The surface covered by this antibody Fv is a largely helical stretch of bL17, a protein of the bacterial large ribosomal subunit. It mixes basic side chains, nonpolar patches and exposed backbone. All structures and binding effects described here are computed, and none is measured.

Target sequence: MPHRVAGRKLSRTHAHRVSMLGNLAVAIIRYEKVKTTEAKAKEVRGMVDGMITLAKRGDLHARRQLVSKMPHEPIIVEKLMSELAGKYSDRTSGYTRIVKLGQRLGDSAAMVQIELV

Starting design: VH: DVQLQESGPSLVKPSQTLSLTCSVTGDSVKTSGFSWIRKFPGNRLEYMGYVIHNGKTGYNPSLKSRISITRDTSKNQYYLDLNSVTTEDTATYYCANDFGSYWGQGTLVTVSA VL: DIVLTQSPATLSVTPGNSVSLSCRASQSVSLFLHWYQQKSHESPRLLIKAANTLESGIPSRFSGSGSGTDFTLSINSVETEDFGMYFCQQSFDYPFTFGGGTKLEIK

Folding the sequences together gives this model.
Amino acid sequence: MPHRVAGRKLSRTHAHRVSMLGNLAVAIIRYEKVKTTEAKAKEVRGMVDGMITLAKRGDLHARRQLVSKMPHEPIIVEKLMSELAGKYSDRTSGYTRIVKLGQRLGDSAAMVQIELV
Amino acid sequence: DVQLQESGPSLVKPSQTLSLTCSVTGDSVKTSGFSWIRKFPGNRLEYMGYVIHNGKTGYNPSLKSRISITRDTSKNQYYLDLNSVTTEDTATYYCANDFGSYWGQGTLVTVSA
Amino acid sequence: DIVLTQSPATLSVTPGNSVSLSCRASQSVSLFLHWYQQKSHESPRLLIKAANTLESGIPSRFSGSGSGTDFTLSINSVETEDFGMYFCQQSFDYPFTFGGGTKLEIK
């Protein structure tokens, strides 16, 4: 059984990762194009697509769910409900695309651009 | 350069339906959400309701049985109908986009016999 | 309904001085609080969105602060064109509601 001083409880790493991914999802909605690692982009893609799908419902329950997910981002909630929901009304899925940038710097991370279609 | 402009009667008799039109340019009622707000004498503002991209609406509960908001996407207009008005419905009526960054000029509607 | 209480009802100020206007919500609205100015015979004008974000085209002497239940609109060095009514509005939950307003007038 491995004992590691550097070994971390998943709950601390999970809480940090959830906060980081939430901020990334907001940035994708706000700027519509964001450069990040491929791992983060794949993980956040479902979150962003889910937010747009929820906004497309347009009802008060959907709005309350978005407010609950982003209680500190009124501008993003409004953009989802009043702009993006309409923009993607004729599309059923796939509101983001991932474009590989192909760069490996000293950390060997695969870099991508995740963007709204 | 989004512009909104209200139009309709300035005088409505009690028990009738108040009907107003908002004409929108620079944005689309098909893809964006829009609202009606009114300001009573005495500077009290009331959010009346909205219509969004898929035609769904939400109404202030205080008006729910009397209010209807509709749209015509081919004319790029949306409408307010308020049934069974009384003198207490006398107010300046505004159309606005959902975020409140663009408002019409407002139209005073007086309800009196 | 979420009640927004603005104070004071009237604020008299000499141009050049700074003022703060208060808006208090009956329950938390997080950052879903917006500020409007309305001058006589004009439509409301959005000044501050999301508690502290200045709307495009609004002078930098306007600023907003607060979250939850207590919010403040500050006007640094009031100018003569700033006189009029100021309203806060919440968009946290439906129905959206406005405060009763603060009248800013020349002293």
């Amino acid at each position: 059984m491995p004992h590691r001083v550097a070994g971390r409880k998943l709950s601390r790493t999970h809480a940090h990762r959830v906060s980081m991914l939430g901020n990334l999802a907001v940035a994708i909605i706000r700027y519509e194009k964001v450069k990040t690692t491929e791992a983060k982009a794949k993980e956040v893609r479902g979150m962003v697509d889910g937010m747009i799908t929820l906004a497309k419902r347009g009802d008060l329950h959907a709005r309350r769910q978005l407010v609950s997910k982003m209680p500190h981002e009124p501008i993003i909630v409004e953009k989802l409900m009043s702009e993006l929901a309409g923009k993607y009304s004729d599309r059923t899925s796939g509101y983001t695309r991932i474009v590989k940038l192909g760069q490996r710097l000293g950390d060997s991370a695969a870099m991508v651009q995740i963007e709204l279609v | 350069d989004v512009q909104l402009q209200e139009s309709g009667p300035s005088l409505v008799k009690p028990s009738q339906t108040l009907s107003l039109t908002c004409s929108v340019t620079g944005d689309s009622v098909k893809t964006s959400g829009f609202s009606w707000i009114r300001k009573f004498p005495g500077n009290r503002l009331e959010y009346m309701g909205y219509v969004i991209h898929n035609g769904k609406t939400g109404y202030n509960p205080s008006l729910k049985s009397r209010i209807s908001i509709t749209r015509d996407t081919s004319k790029n207009q949306y409408y307010l109908d308020l049934n069974s008005v009384t003198t207490e419905d006398t107010a300046t009526y505004y159309c606005a986009n959902d975020f409140g960054s663009y408002w019409g000029q407002g139209t005073l509607v007086t309800v009196s016999a | 309904d979420i009640v927004l209480t603005q104070s004071p009802a009237t604020l008299s100020v000499t141009p050049g001085n700074s003022v703060s206007l208060s808006c208090r919500a009956s329950q938390s609205v997080s950052l879903f609080l917006h500020w409007y100015q309305q001058k006589s015979h004009e439509s409301p004008r959005l000044l501050i969105k999301a508690a502290n974000t200045l709307e495009s085209g609004i002078p930098s002497r306007f600023s907003g602060s607060g979250s939850g239940t207590d919010f403040t609109l500050s006007i640094n060095s009031v100018e003569t064109e700033d006189f009029g009514m100021y309203f806060c509005q919440q968009s946290f939950d439906y129905p959206f509601t406005f405060g009763g307003g603060t009248k800013l007038e020349i002293k």

HC and LC mark residues of the binder's heavy and light chains. Numbering is sequential along each chain and follows no antibody scheme.

Were the binder to take on HC D98->Y, the predicted result would be better binding. The aspartate, in CDR-H3, only grazes target E78 and S82, whereas the tyrosine packs against S82 and hydrogen bonds to target R63. The gain plausibly comes from this longer reach, and perhaps from removing a negative charge near a glutamate. This variant becomes the working design.

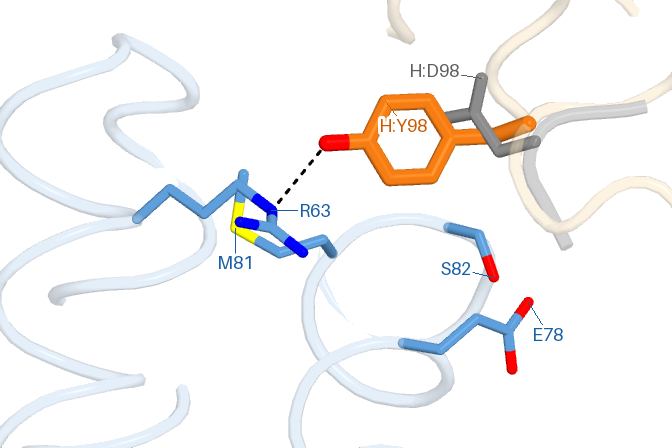
HC D98->Y beside target R63, E78, M81 and S82, with the old side chain gray, the new one orange and target residues blue. Dashes in these pictures mark polar contacts in a single prediction; the text follows the consensus of the predictions, so the two can differ.

Put simply, LC S30->N is expected to leave the binder sticking much as before. In CDR-L1, the serine's hydrogen bond to the backbone of target P71 gives way to packing against that proline. The exchange appears even, and serine stays.

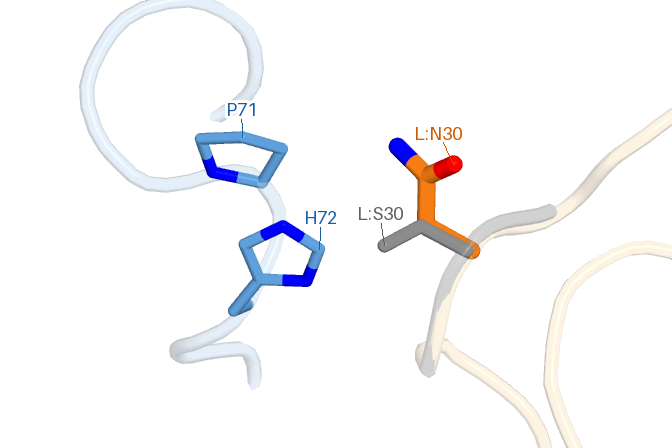
LC S30->N beside target P71 and H72.

In the calculations, HC K56->R leaves binding about the same. Both residues hydrogen bond from CDR-H2 to the backbone of target R57, and arginine adds a salt bridge to target D59. The cost of drawing charged groups out of water may cancel that attraction. The working design keeps lysine.

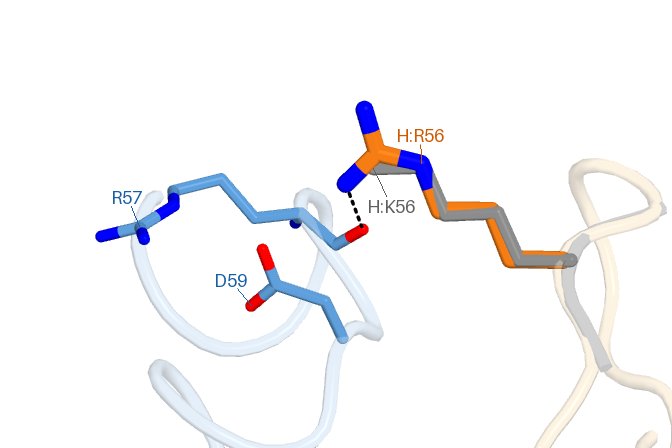
HC K56->R beside target R57 and D59.

The next step concerns LC S30->D: predicted binding holds. Aspartate gives up the hydrogen bond to the backbone of target P71, but rests against P71 and H72 and hydrogen bonds to the histidine. One polar contact seems to stand in for another, and the substitution is not retained.

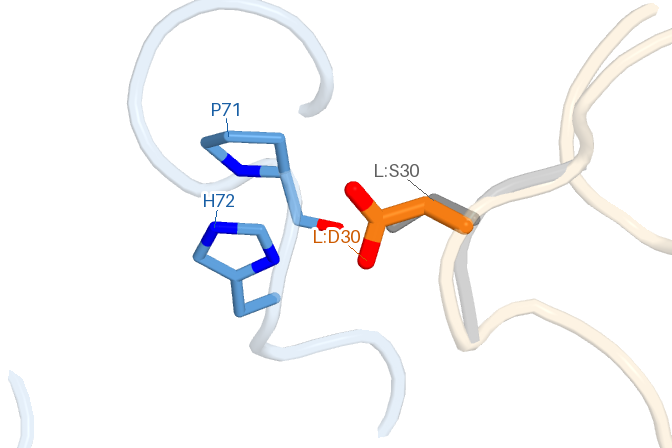
LC S30->D beside target P71 and H72.

Were HC S32->T and LC L31->I made together, little change in binding would be expected. In CDR-H1, threonine skims target S82 as serine does, while in CDR-L1, isoleucine takes over leucine's packing against target H72 and P74. Both preserve the existing chemistry, and neither is carried forward.

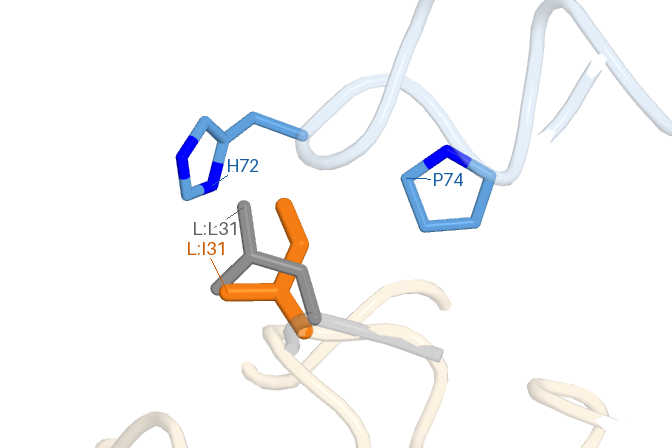
LC L31->I beside target H72 and P74.

In short, HC G33->A makes the modelled binder stick more tightly. Glycine at this CDR-H1 position hardly reaches target S82, but alanine packs against it, and HC Y98 gains contact with target M81. The added methyl group probably fills a small gap and may also steady the loop. Alanine joins the working design.

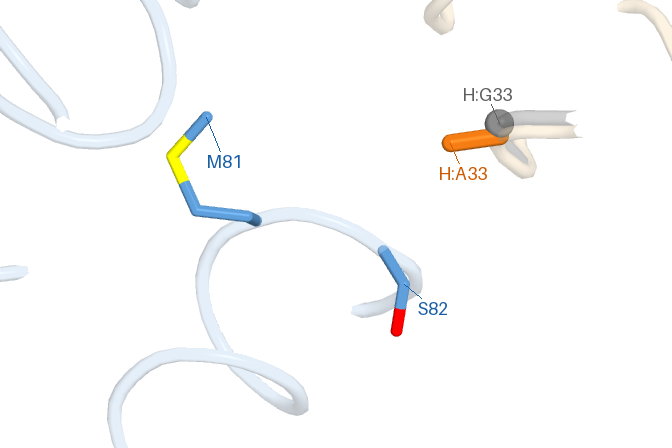
HC G33->A beside target M81 and S82.

By computation, LC S91->I leaves binding essentially unchanged. This CDR-L3 residue hydrogen bonds to target R63 through its own backbone, which may explain why either side chain serves. Elsewhere, HC N54 loses a hydrogen bond to the backbone of target K56 and HC Y98 loses contact with target M81, at no evident net cost. Serine remains.

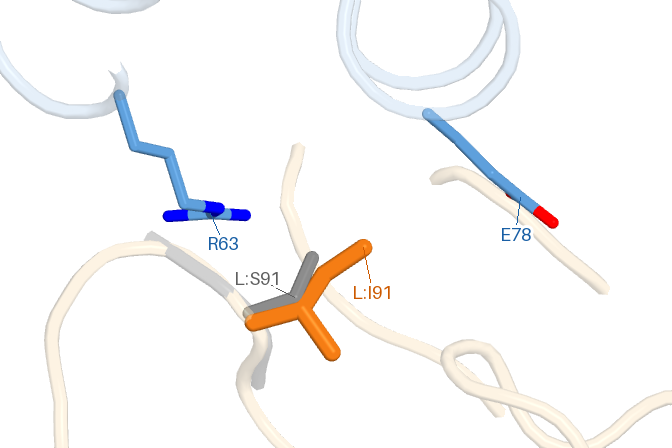
LC S91->I beside target R63 and E78.

The substitution considered next is LC K49->H: predicted binding worsens. Both side chains lie against target I75 from this framework position, so the contacts do not explain the decline. Lysine's flexibility or more dependable positive charge may matter, and the working design keeps it.

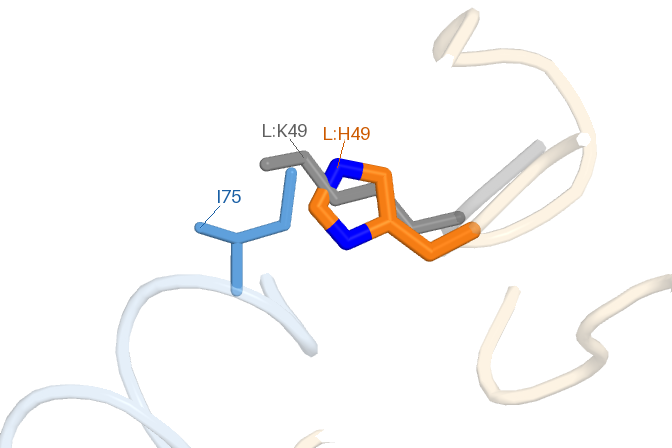
LC K49->H beside target I75.

Were the binder to adopt LC L31->M and LC F32->S, the predicted result would be a large loss of binding. Methionine preserves the CDR-L1 contacts with target H72 and P74. The phenylalanine, however, spans target V67, P71, P74 and V77, of which serine reaches only P74, and HC Y98 also parts from target M81. Uncovering the nonpolar patch is the likeliest cause, although the step does not separate the two substitutions. Both are discarded.

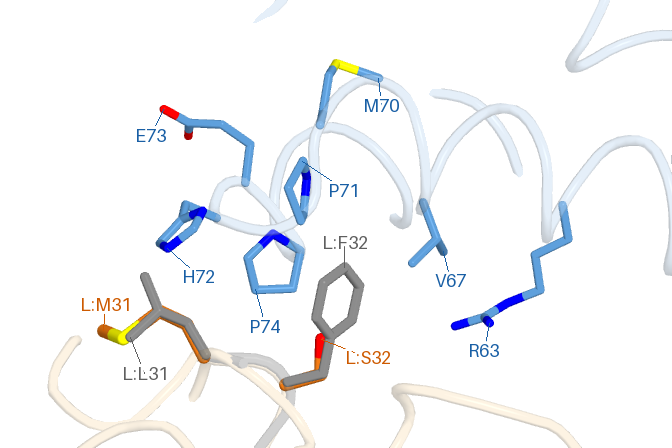
LC L31->M and LC F32->S near target V67, P71, H72 and P74.

Put simply, HC H53->Y with LC F32->M is predicted to make the binder stick far less tightly. In CDR-H2, tyrosine keeps histidine's hydrogen bond to the backbone of target K56 and its packing against K56, A85 and G86, while adding target S89. Methionine retains target V67, P74 and V77 but loses P71. The bond from HC N54 to the backbone of target K56 also disappears, as does the contact of HC Y98 with target M81. A flexible side chain may be a poor replacement for the broad ring of LC F32, but the tyrosine could share the blame, and neither is kept.

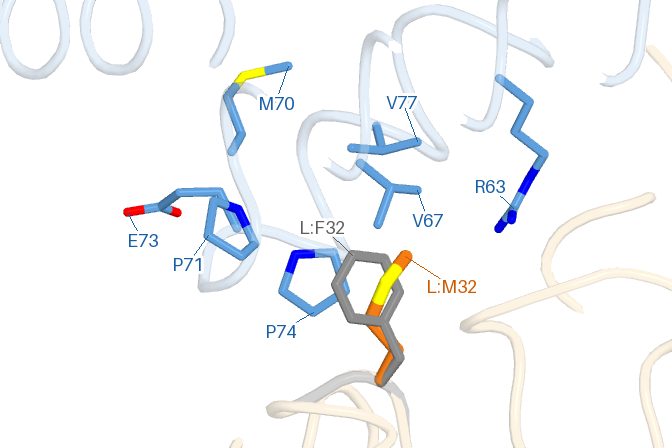
LC F32->M near target V67, P71, P74 and V77.

In the calculations, LC F92->H weakens binding. Phenylalanine in CDR-L3 packs against target V67, whereas histidine loses that contact and makes a hydrogen bond from its backbone to target R63. HC Y98 again leaves target M81, but it does so harmlessly with LC S91->I, which points to the lost valine contact as the more probable cause. Phenylalanine stays.

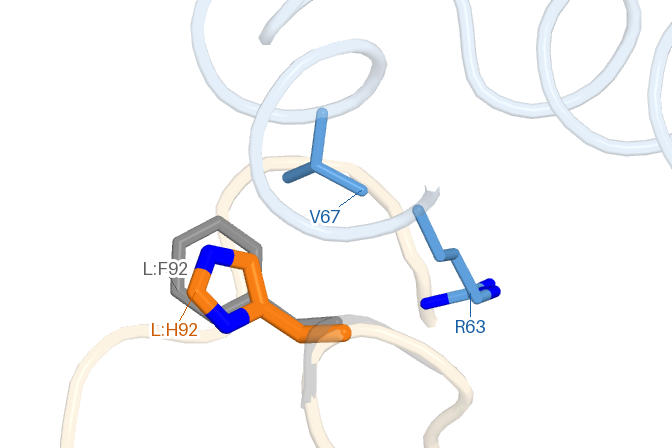
LC F92->H beside target R63 and V67.

The following step concerns HC T31->Y: modelled binding holds. Threonine and tyrosine both rest against target G86 from CDR-H1. The larger ring apparently finds nothing further to grip, and it is not adopted.

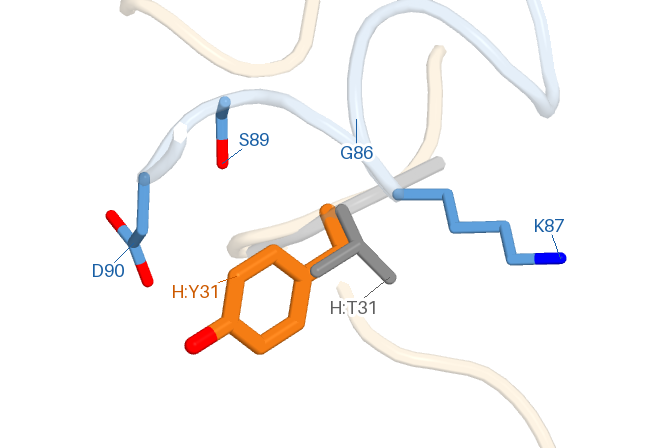
HC T31->Y beside target G86, K87, S89 and D90.

Were the binder to take on HC T31->S instead, binding would be expected to stay about level. Serine also lies against target G86, suggesting that threonine's methyl group contributes little. The working design is unchanged.

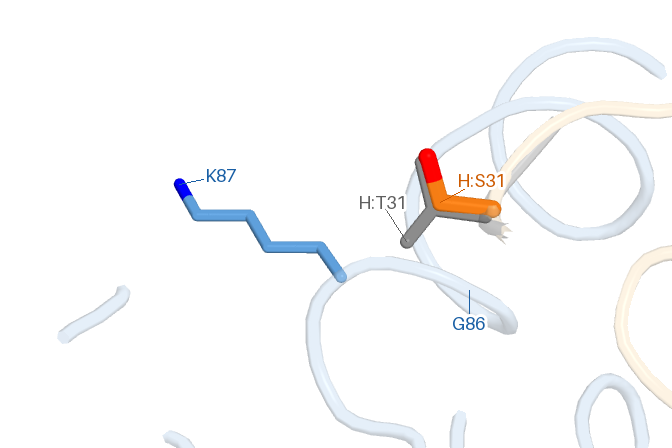
HC T31->S beside target G86 and K87.

In short, HC T31->K with HC I52->A is predicted to tighten the binder's hold. Lysine exchanges threonine's packing against target G86 for glancing contacts with S82, E83, G86 and K87. In CDR-H2, alanine still meets target G58, and nearby HC Y50 gains hydrogen bonds to the backbone of target G58 and L60, although HC K56 loses its bond to the backbone of target R57. A smaller side chain at HC 52 may let that tyrosine settle against the target, but neither substitution is tested alone. Both enter the working design.

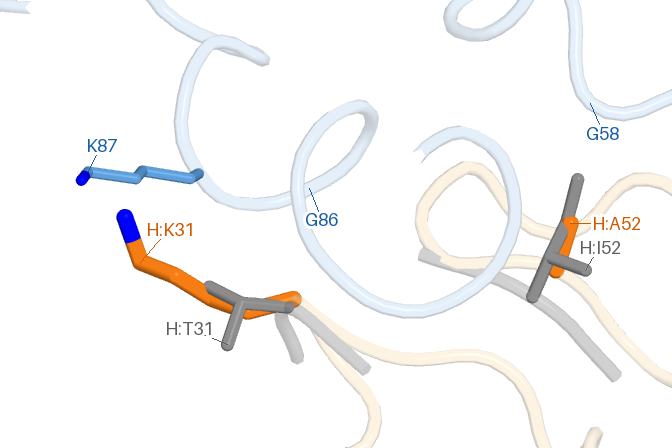
HC T31->K and HC I52->A with target G58, G86 and K87.

By computation, LC D93->E leaves binding roughly where it is. The CDR-L3 aspartate forms a salt bridge with target R64, while the longer glutamate makes no lasting contact with the target. That charge pair therefore seems to contribute little overall. Aspartate is retained.

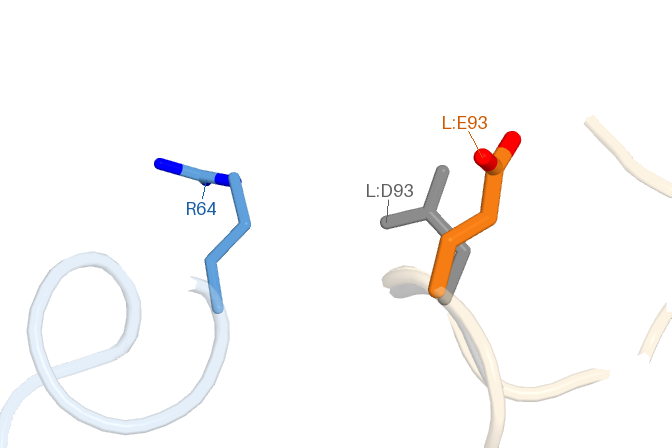
LC D93->E beside target R64.

The best design overall carries HC T31->K, HC G33->A, HC I52->A and HC D98->Y, with the light chain unaltered. It is predicted to bind far better than the starting design, and its interface is modelled with confidence.

Final design: VH: DVQLQESGPSLVKPSQTLSLTCSVTGDSVKKSAFSWIRKFPGNRLEYMGYVAHNGKTGYNPSLKSRISITRDTSKNQYYLDLNSVTTEDTATYYCANYFGSYWGQGTLVTVSA VL: DIVLTQSPATLSVTPGNSVSLSCRASQSVSLFLHWYQQKSHESPRLLIKAANTLESGIPSRFSGSGSGTDFTLSINSVETEDFGMYFCQQSFDYPFTFGGGTKLEIK

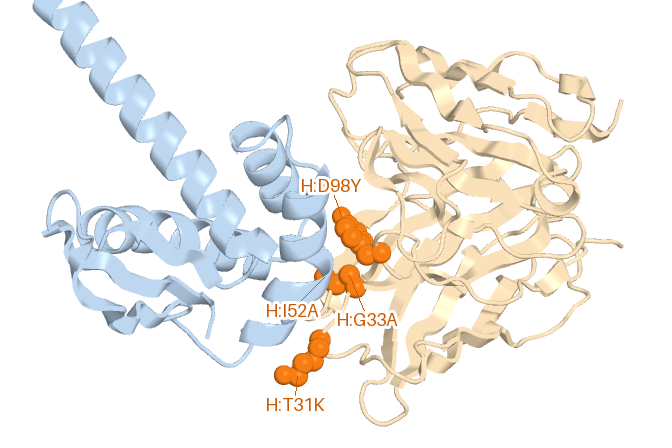
The final complex, with the target pale blue, the binder pale orange and the side chains that differ from the start as orange spheres.

Against this surface of bL17, the predictions favor aromatic cover for the nonpolar residues: LC F32 across target V67, P71, P74 and V77, and LC F92 against V67. They also favor tyrosine at HC 98, reaching target R63 and S82, and alanine at HC 33, fitting against S82. Along the target backbone from K56 to L60, HC Y50, HC H53 and HC N54 supply hydrogen bonds, in an arrangement favored when a small alanine at HC 52 accompanies lysine at HC 31.

The predictions argue against histidine in place of LC K49 or LC F92, and against giving up the ring at LC 32, although that evidence comes only from paired substitutions. LC 30 accepts several small polar residues, HC 31 tolerates a range of sizes, and neither gaining a salt bridge to target D59 nor losing one to R64 makes much difference. Modelled binding here appears to depend more on close packing and well-placed hydrogen bonds than on additional charge pairs.